# Interface edits in a minibinder against Immunity protein 50

Target, Immunity protein 50 from Clostridia (possibly a single domain of it): MWYDGIDRNTFIKQIYTKVPELLNVRIDAISLKRDGTEVSVVFDMPVYPDNPPEKWNGNNTVSIEISFFVISEFKLEMKDRYMYGNIDIFSHESKIKIVVDGSILCSFVAEAAVIQRMSAYIDTEI

Starting binder, 76 residues: MEDIDFVFSRNMRNFSDEEIEVFKEAVLEELQDDYDPDRGAREIDVPADGKLYKVLVYARENDDGPYFIIVRAEKQ

Modelled complex:
Amino acid sequence: MWYDGIDRNTFIKQIYTKVPELLNVRIDAISLKRDGTEVSVVFDMPVYPDNPPEKWNGNNTVSIEISFFVISEFKLEMKDRYMYGNIDIFSHESKIKIVVDGSILCSFVAEAAVIQRMSAYIDTEI
Amino acid sequence: MEDIDFVFSRNMRNFSDEEIEVFKEAVLEELQDDYDPDRGAREIDVPADGKLYKVLVYARENDDGPYFIIVRAEKQ
């Protein structure tokens, strides 16, 4: 699963009976941090949780931010102004490889990853 | 309010509980009074179990509060 190598992944496994694959997800941001050694990826989960916490009642969308540390081989190409794609996150040679393929092409290698935050909101355009 | 939390990357999985506590204490001693969630990676030399390690750490902050993530400890 894409989340297996990511730290702080207990909550996402609790709110989903089956954590969805990240296929054609809406990407809100890909940020290369100040010193070039960290990347943040923010996107909407493709499916709303089936076991959400009560504080999320009344919402329809979950945003997730993943922070990646000790970055190398960063590449980004934007093909369209709307950012959608498949996000694949997997172990490669004791490191973490990230590949985004869709209206943007993004790839990089990281030594560590953390689910930075998950929050719910109402998306009126769905 | 919350104390500073610790995240240990998968690179840290083979260290003993005792070594992990030593790394934790060393990071707190060096960085808790110099906490900066916008700064890049920090490297700290930590002696543990008769060996010297170079510990790579980030200080960051999320909705749950401040945390340190220890990415690796490399034997010198």
């Amino acid at each position: 699963m894409w989340y297996d190598g990511i730290d702080r992944n207990t909550f996402i496994k609790q709110i989903y009976t089956k954590v969805p694959e990240l296929l054609n997800v809406r990407i809100d941001a890909i940020s290369l941090k100040r010193d070039g050694t960290e990347v943040s990826v923010v996107f909407d989960m493709p499916v709303y949780p089936d076991n959400p916490p009560e504080k999320w009642n009344g919402n329809n969308t979950v945003s997730i931010e993943i922070s990646f540390f000790v970055i190398s081989e960063f590449k980004l190409e934007m093909k369209d102004r709307y950012m959608y794609g498949n996000i694949d996150i997997f172990s490669h040679e004791s490191k973490i490889k990230i590949v985004v393929d869709g209206s943007i092409l993004c790839s990089f290698v990281a030594e560590a990853a953390v689910i930075q935050r998950m929050s719910a909101y109402i998306d009126t355009e769905i | 309010m919350e104390d500073i939390d610790f995240v240990f990357s998968r690179n840290m999985r083979n260290f003993s509980d005792e070594e992990i506590e030593v790394f934790k204490e060393a990071v707190l001693e060096e960085l808790q009074d110099d906490y900066d969630p916008d700064r890049g990676a920090r490297e700290i030399d930590v002696p543990a179990d008769g060996k010297l390690y170079k510990v790579l750490v980030y200080a960051r902050e999320n909705d749950d509060g401040p945390y340190f993530i220890i990415v690796r400890a490399e034997k010198q």

The site centres on a hydrophobic patch on the target's strands, formed by Phe69, Val70, Ala112 and Val114. Around it lie polar target residues: Thr37, Glu38, Glu111, Gln116 and Arg117 in strands, and Asp7, Arg8 and Arg34 in loops. The starting binder covers the patch with Tyr58, Ile69 and Val71, while its Asp5, Arg60, Asp63 and Arg72 form salt bridges to target Arg8, Glu38, Arg117 and Glu111, respectively.

All structures and binding changes here come from computational prediction, not measurement. Each variant is built on, and compared with, the running best, initially the starting design. Residues below belong to the binder unless marked as the target's.

1. Ser9Trp, Leu56Phe and Arg72Asn together reduce predicted binding. Loop residue Ser9 and Leu56, on strand 3, make only marginal contact beforehand, whereas Arg72, on strand 4, pairs with target Glu111. The variant cannot be placed reliably on the target, so the lost charge and the added bulk are only candidate causes.

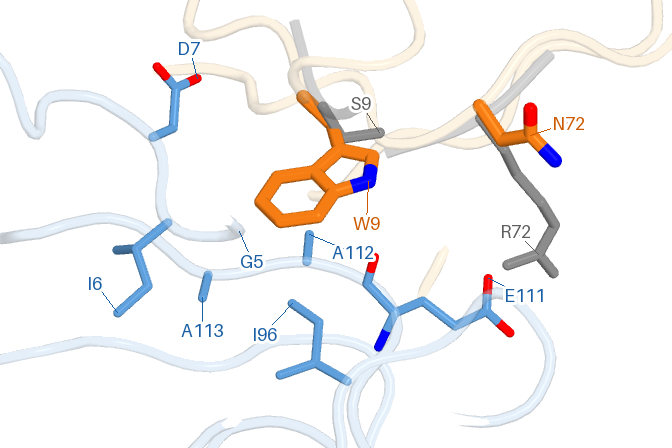
Ser9Trp and Arg72Asn near target Asp7, Glu111 and Ala112, with old side chains in gray, new ones in orange and target residues in blue. In every panel, a dashed line is a polar contact in that particular model; only those that persist from model to model count as bonds in the text.

2. With Ser9Val and Tyr58Ala, the design ranks lower. Tyr58, on strand 3, hydrogen-bonds to target Thr37 and lies against target Phe69 and Val70. No dependable complex emerges, but losing this ring plausibly matters more than altering the peripheral Ser9.

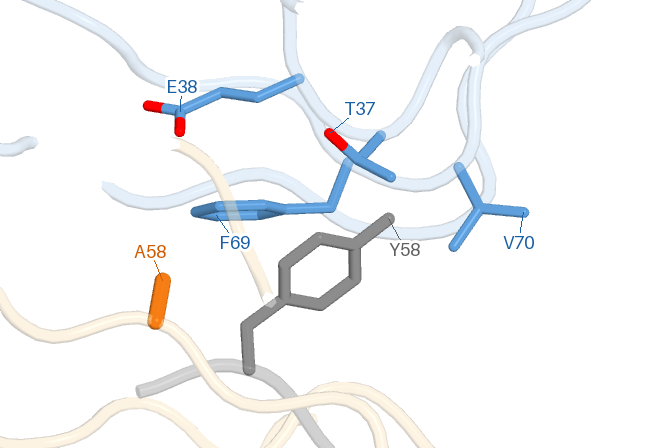
Tyr58Ala beside target Thr37, Phe69 and Val70.

3. Arg10Gln, Asn62Asp and Val71Ile leave predicted binding essentially unchanged. In the loops, position 10 gives up a hydrogen bond to target Ser91 and Asp62 gains a salt bridge to target Arg8. On strand 4, Ile71 keeps target Val70 but trades target Glu111 and Ala112 for Phe69. Gains and losses may cancel, and the edits are not kept.

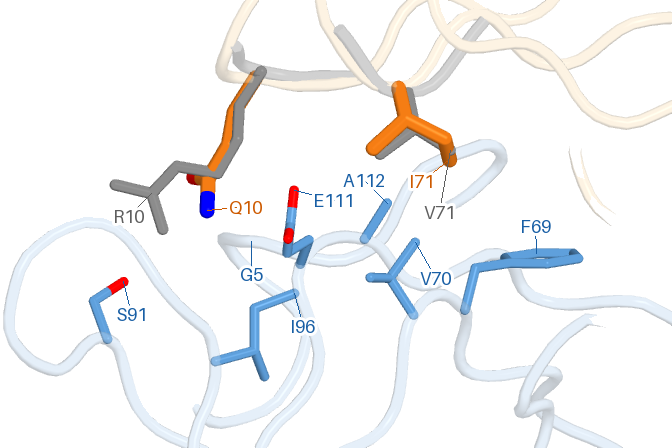
Val71Ile and Arg10Gln with target Phe69, Val70 and Ser91.

4. The variant carrying Arg10Ala, Asn62Gly and Tyr67Trp ranks about the same. Ala10 leaves the interface and Gly62 only grazes target Gln116. On strand 4, Trp67 stays against target Arg8 and reaches target Val114, but lacks the tyrosine's hydrogen bond to target Gln116. The original Arg10 contact appears dispensable.

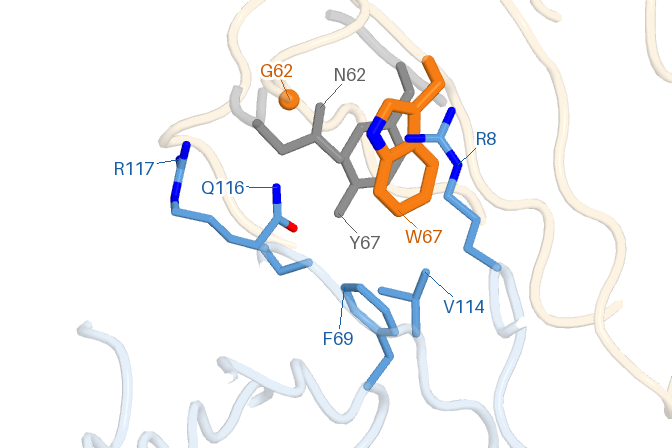
Tyr67Trp and Asn62Gly near target Arg8, Val114 and Gln116.

5. After Arg39Lys, Tyr58Phe and Val71Thr, predicted affinity falls. The binding mode becomes uncertain. Loop residue Arg39 only brushes target Arg34 beforehand, so likelier causes are the missing Tyr58 hydroxyl or a polar threonine where valine meets target Val70 and Ala112.

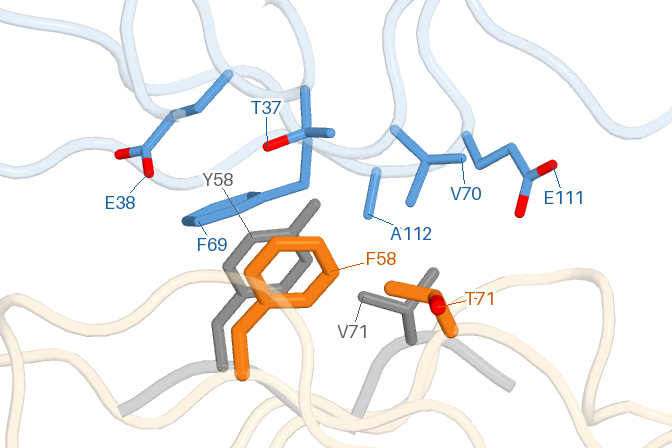
Tyr58Phe and Val71Thr with target Thr37, Phe69, Val70 and Ala112.

6. Phe8Tyr, Arg10His and Asp64Glu make little difference to predicted affinity. Position 8, on strand 1, still skims target Asp7, and His10 has no stable partner. Loop residue Glu64 forms a salt bridge to target Arg8, but Tyr67 stops packing against that arginine, perhaps offsetting the gain.

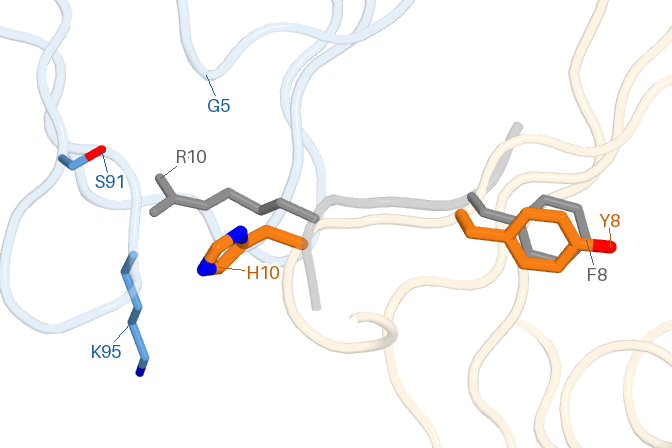
Arg10His and Phe8Tyr with target Gly5, Ser91 and Lys95.

7. With Ala41Ile, Glu61Arg and Asn62Gly, predicted binding is about unchanged. All three new residues touch the target only lightly. Position 61, on strand 3, loses its backbone hydrogen bond to target Gln116, and Val7 leaves target Arg8. New hydrogen bonds from Asp63 and Gly65 may compensate. The starting design remains the running best.

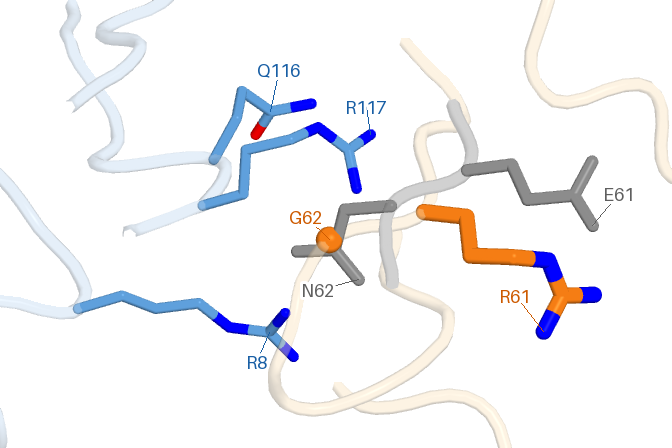
Asn62Gly and Glu61Arg near target Arg8, Gln116 and Arg117.

8. Arg10His, Ala41Pro and Arg60Gln improve predicted binding, and all three are carried forward. On strand 3, Gln60 replaces the salt bridge to target Glu38 with hydrogen bonds to target Glu38 and Gln116, while still resting on target Phe69. His10 meets target Gly5, and loop residue Pro41 meets target Thr37. The backbones of Pro37 and Arg39 now bond to target Arg34, suggesting that the new proline settles this loop. Asn11 also gains a bond to the backbone of target Glu111, while Glu61 loses its bond to target Gln116. No single edit can be credited.

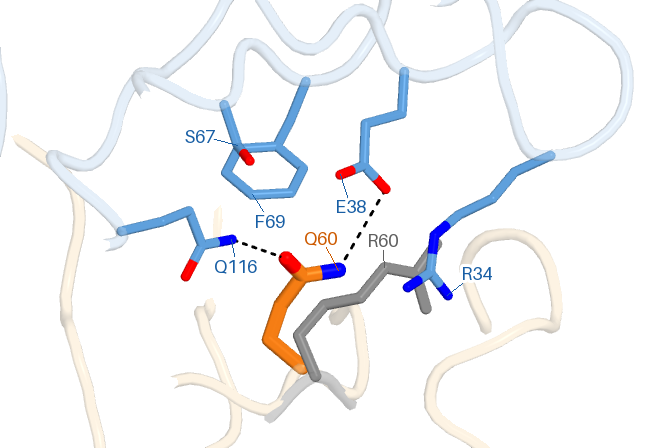
Arg60Gln among target Glu38, Phe69 and Gln116.

9. Tyr58Met and Asp63Leu are predicted to destabilize the complex. In the running best, loop residue Asp63 hardly reaches target Arg117, whereas Tyr58 contacts target Arg34, Thr37, Phe69 and Val70. The new geometry is unreliable, but a flexible methionine probably substitutes poorly for the flat ring.

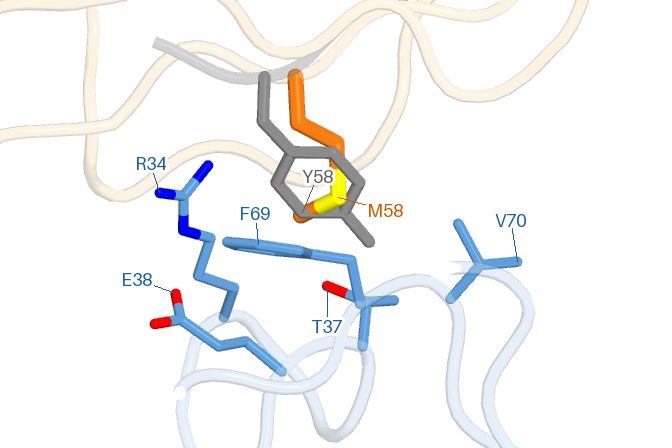
Tyr58Met with target Arg34, Thr37, Phe69 and Val70.

10. Combining Tyr58Phe with Ile69Thr gives much lower predicted affinity. No trustworthy placement is found. Ile69, on strand 4, ordinarily sits against target Phe69, which a smaller, polar threonine should suit less well, although this variant cannot separate the two edits.

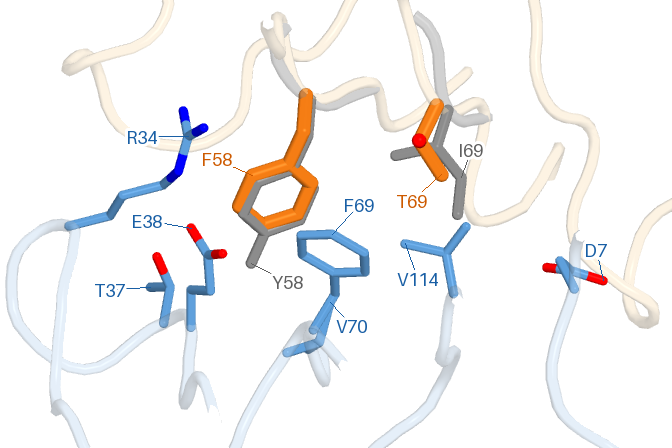
Tyr58Phe and Ile69Thr near target Thr37, Phe69, Val70 and Val114.

11. The Lys54Arg and Tyr58Phe variant ranks higher and becomes the running best. Position 54, on strand 3, has no persistent target contact before or after. Phe58 loses the hydrogen bonds to target Thr37 and Val70 but retains the ring's packing. The contacts do not explain the gain. They do suggest that the hydroxyl is unnecessary, which shifts suspicion in variants 5 and 10 toward the threonines.

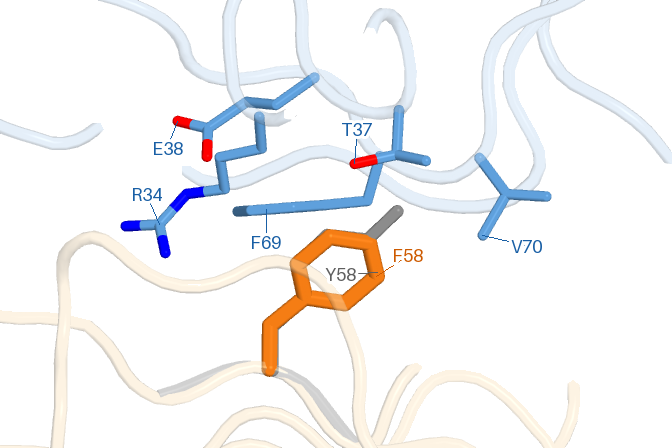
Tyr58Phe beside target Arg34, Thr37, Phe69 and Val70.

12. Gly40Pro and Glu61Gln lower predicted affinity. Both positions stay at the fringe, loop residue 40 near target Arg34 and residue 61 near target Arg117. These faint contacts offer no explanation, though proline may restrict a backbone shape that glycine allows.

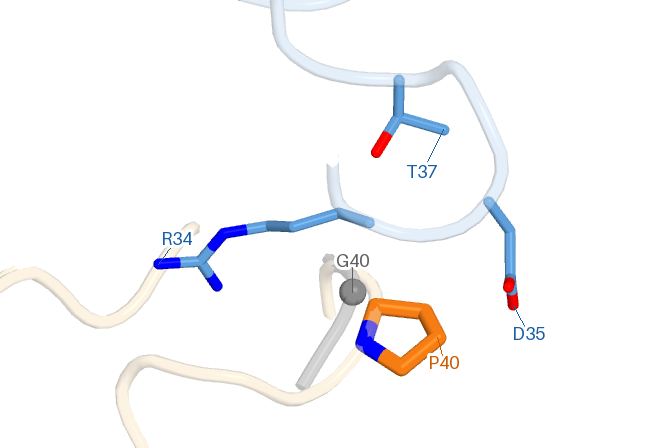
Gly40Pro near target Arg34, Asp35 and Thr37.

13. With His10Lys, Lys24Ala and Tyr35Phe, predicted affinity rises sharply, and the edits are kept. Where His10 only grazes target Asp7, Lys10 forms a salt bridge with it and packs against target Gly5. Asp38 gains a salt bridge to target Arg34 as Arg39 and Phe58 release that residue. A long cationic side chain beside an acidic loop residue is the most direct explanation. Ala24 in the helix and Phe35 in a loop make no lasting contact but could act indirectly.

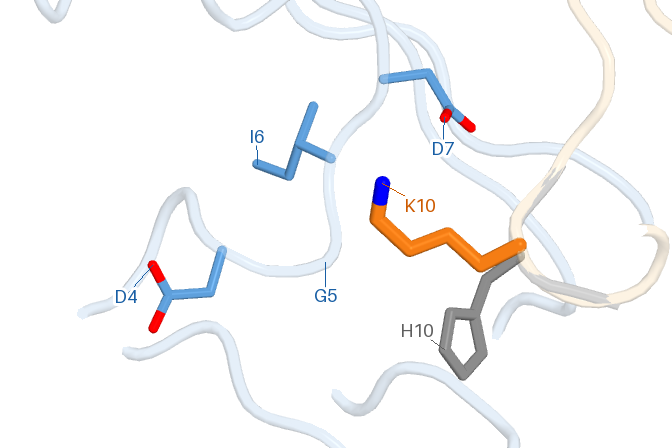
His10Lys beside target Asp4, Gly5 and Asp7.

14. Phe8Val, Lys10His and Ile69Val greatly reduce predicted binding. His10 offers target Asp7 a hydrogen bond in place of the salt bridge, while Val8 remains marginal. Val69 touches target Phe69 and Val114, but Asp38 loses its salt bridge and Tyr67 its packing on target Gln116. Both weaker charge pairing and altered central packing may contribute.

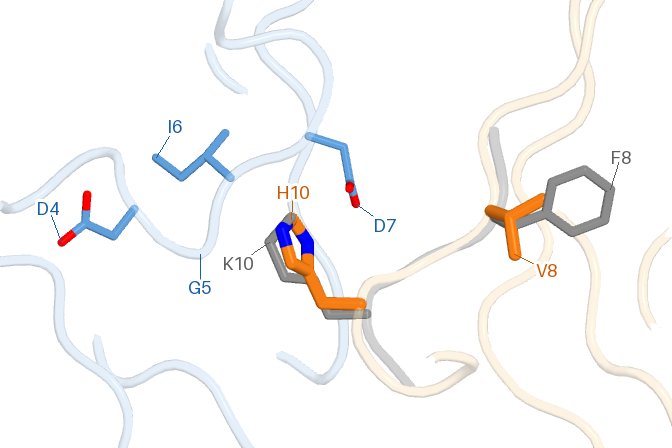
Lys10His and Phe8Val near target Gly5 and Asp7.

15. Asp38Pro with Arg72Lys ranks lower. Lys72 preserves the salt bridge to target Glu111. Pro38, in a loop, cannot pair with target Arg34, and Pro37 loses its backbone bond there too. A new salt bridge from Arg39 to target Asp35 apparently does not make up the difference.

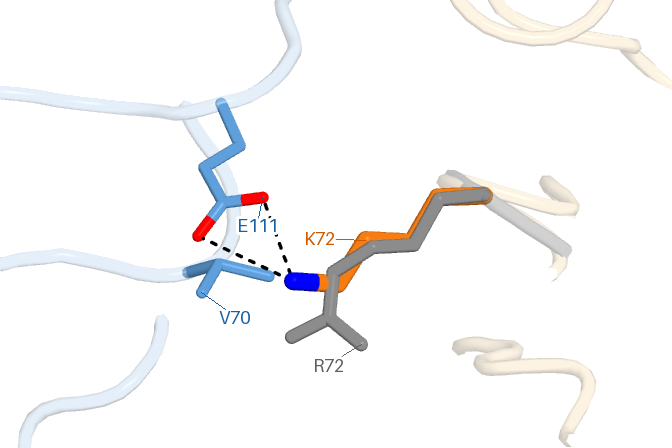
Arg72Lys with target Val70 and Glu111.

16. Phe8Lys, Glu61Asp and Ile69Leu are predicted to destabilize the complex severely. Positions 8 and 61 have little target contact in either form. Leu69 keeps target Phe69 and adds target Val114, but Asn62 and Tyr67 stop packing on target Gln116. Target Arg34 gains other contacts yet loses its salt bridge to Asp38. The resemblance to variant 14 suggests that side-chain shape at position 69 influences how the binder sits.

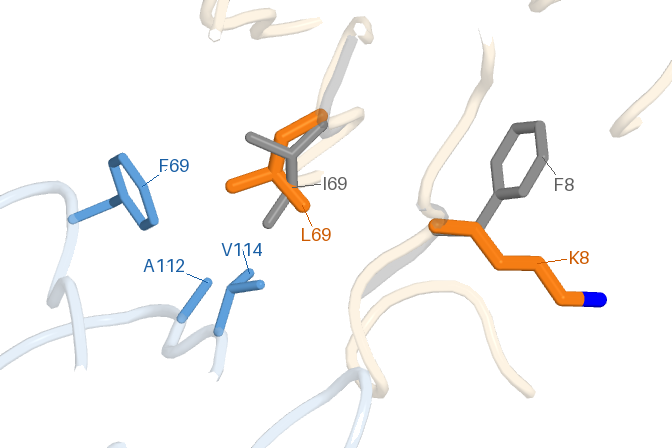
Ile69Leu and Phe8Lys with target Phe69, Ala112 and Val114.

17. After Pro37Ile, Phe58Tyr and Tyr67Phe, predicted affinity is lower. Loop residue Ile37 keeps the backbone bond to target Arg34, and Tyr58 regains its hydrogen bonds. Phe67 still lies against target Arg8 but loses target Gln116, as does the packing of Asn62. The hydroxyl thus seems more useful at position 67 than at 58.

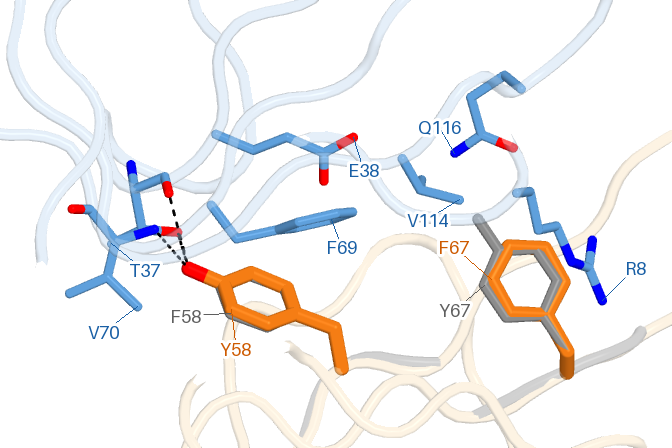
Phe58Tyr and Tyr67Phe with target Arg8, Thr37, Phe69 and Gln116.

The best design overall is variant 13: MEDIDFVFSKNMRNFSDEEIEVFAEAVLEELQDDFDPDRGPREIDVPADGKLYRVLVFAQENDDGPYFIIVRAEKQ

It carries Arg10Lys, Lys24Ala, Tyr35Phe, Ala41Pro, Lys54Arg, Tyr58Phe and Arg60Gln. It ranks far higher than the start, and its interface is predicted with confidence.

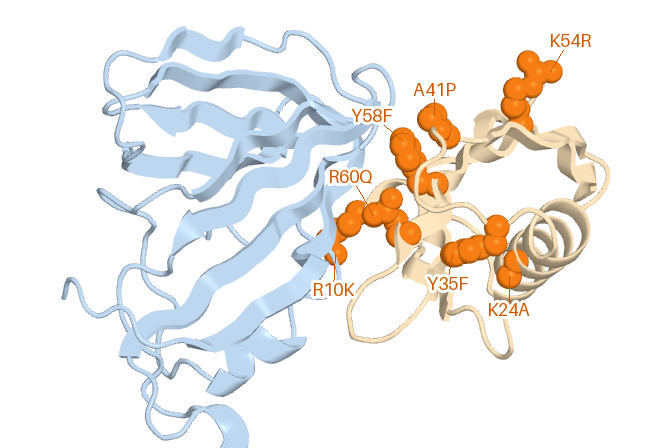
The final complex, with the target in pale blue, the binder in pale orange and side chains that differ from the start as orange spheres.

Because every variant combines edits, preferences at single positions remain inferences. The predictions favor a nonpolar centre over target Phe69 and Val70: an aromatic ring at 58, preferably phenylalanine, isoleucine at 69, and valine or isoleucine at 71. At the rim they favor complementary charges, especially Lys10 against target Asp7 and Asp38 against target Arg34, with Asp5, Asp63 and Arg72 retaining their pairings to target Arg8, Arg117 and Glu111. Gln60, Asn62 and Tyr67 supply hydrogen bonds to target Gln116, and Pro41 covers target Thr37. The predictions disfavor variants with a non-aromatic residue at 58, threonine in the hydrophobic centre, proline at 38 or 40, or even a conservative replacement of Ile69.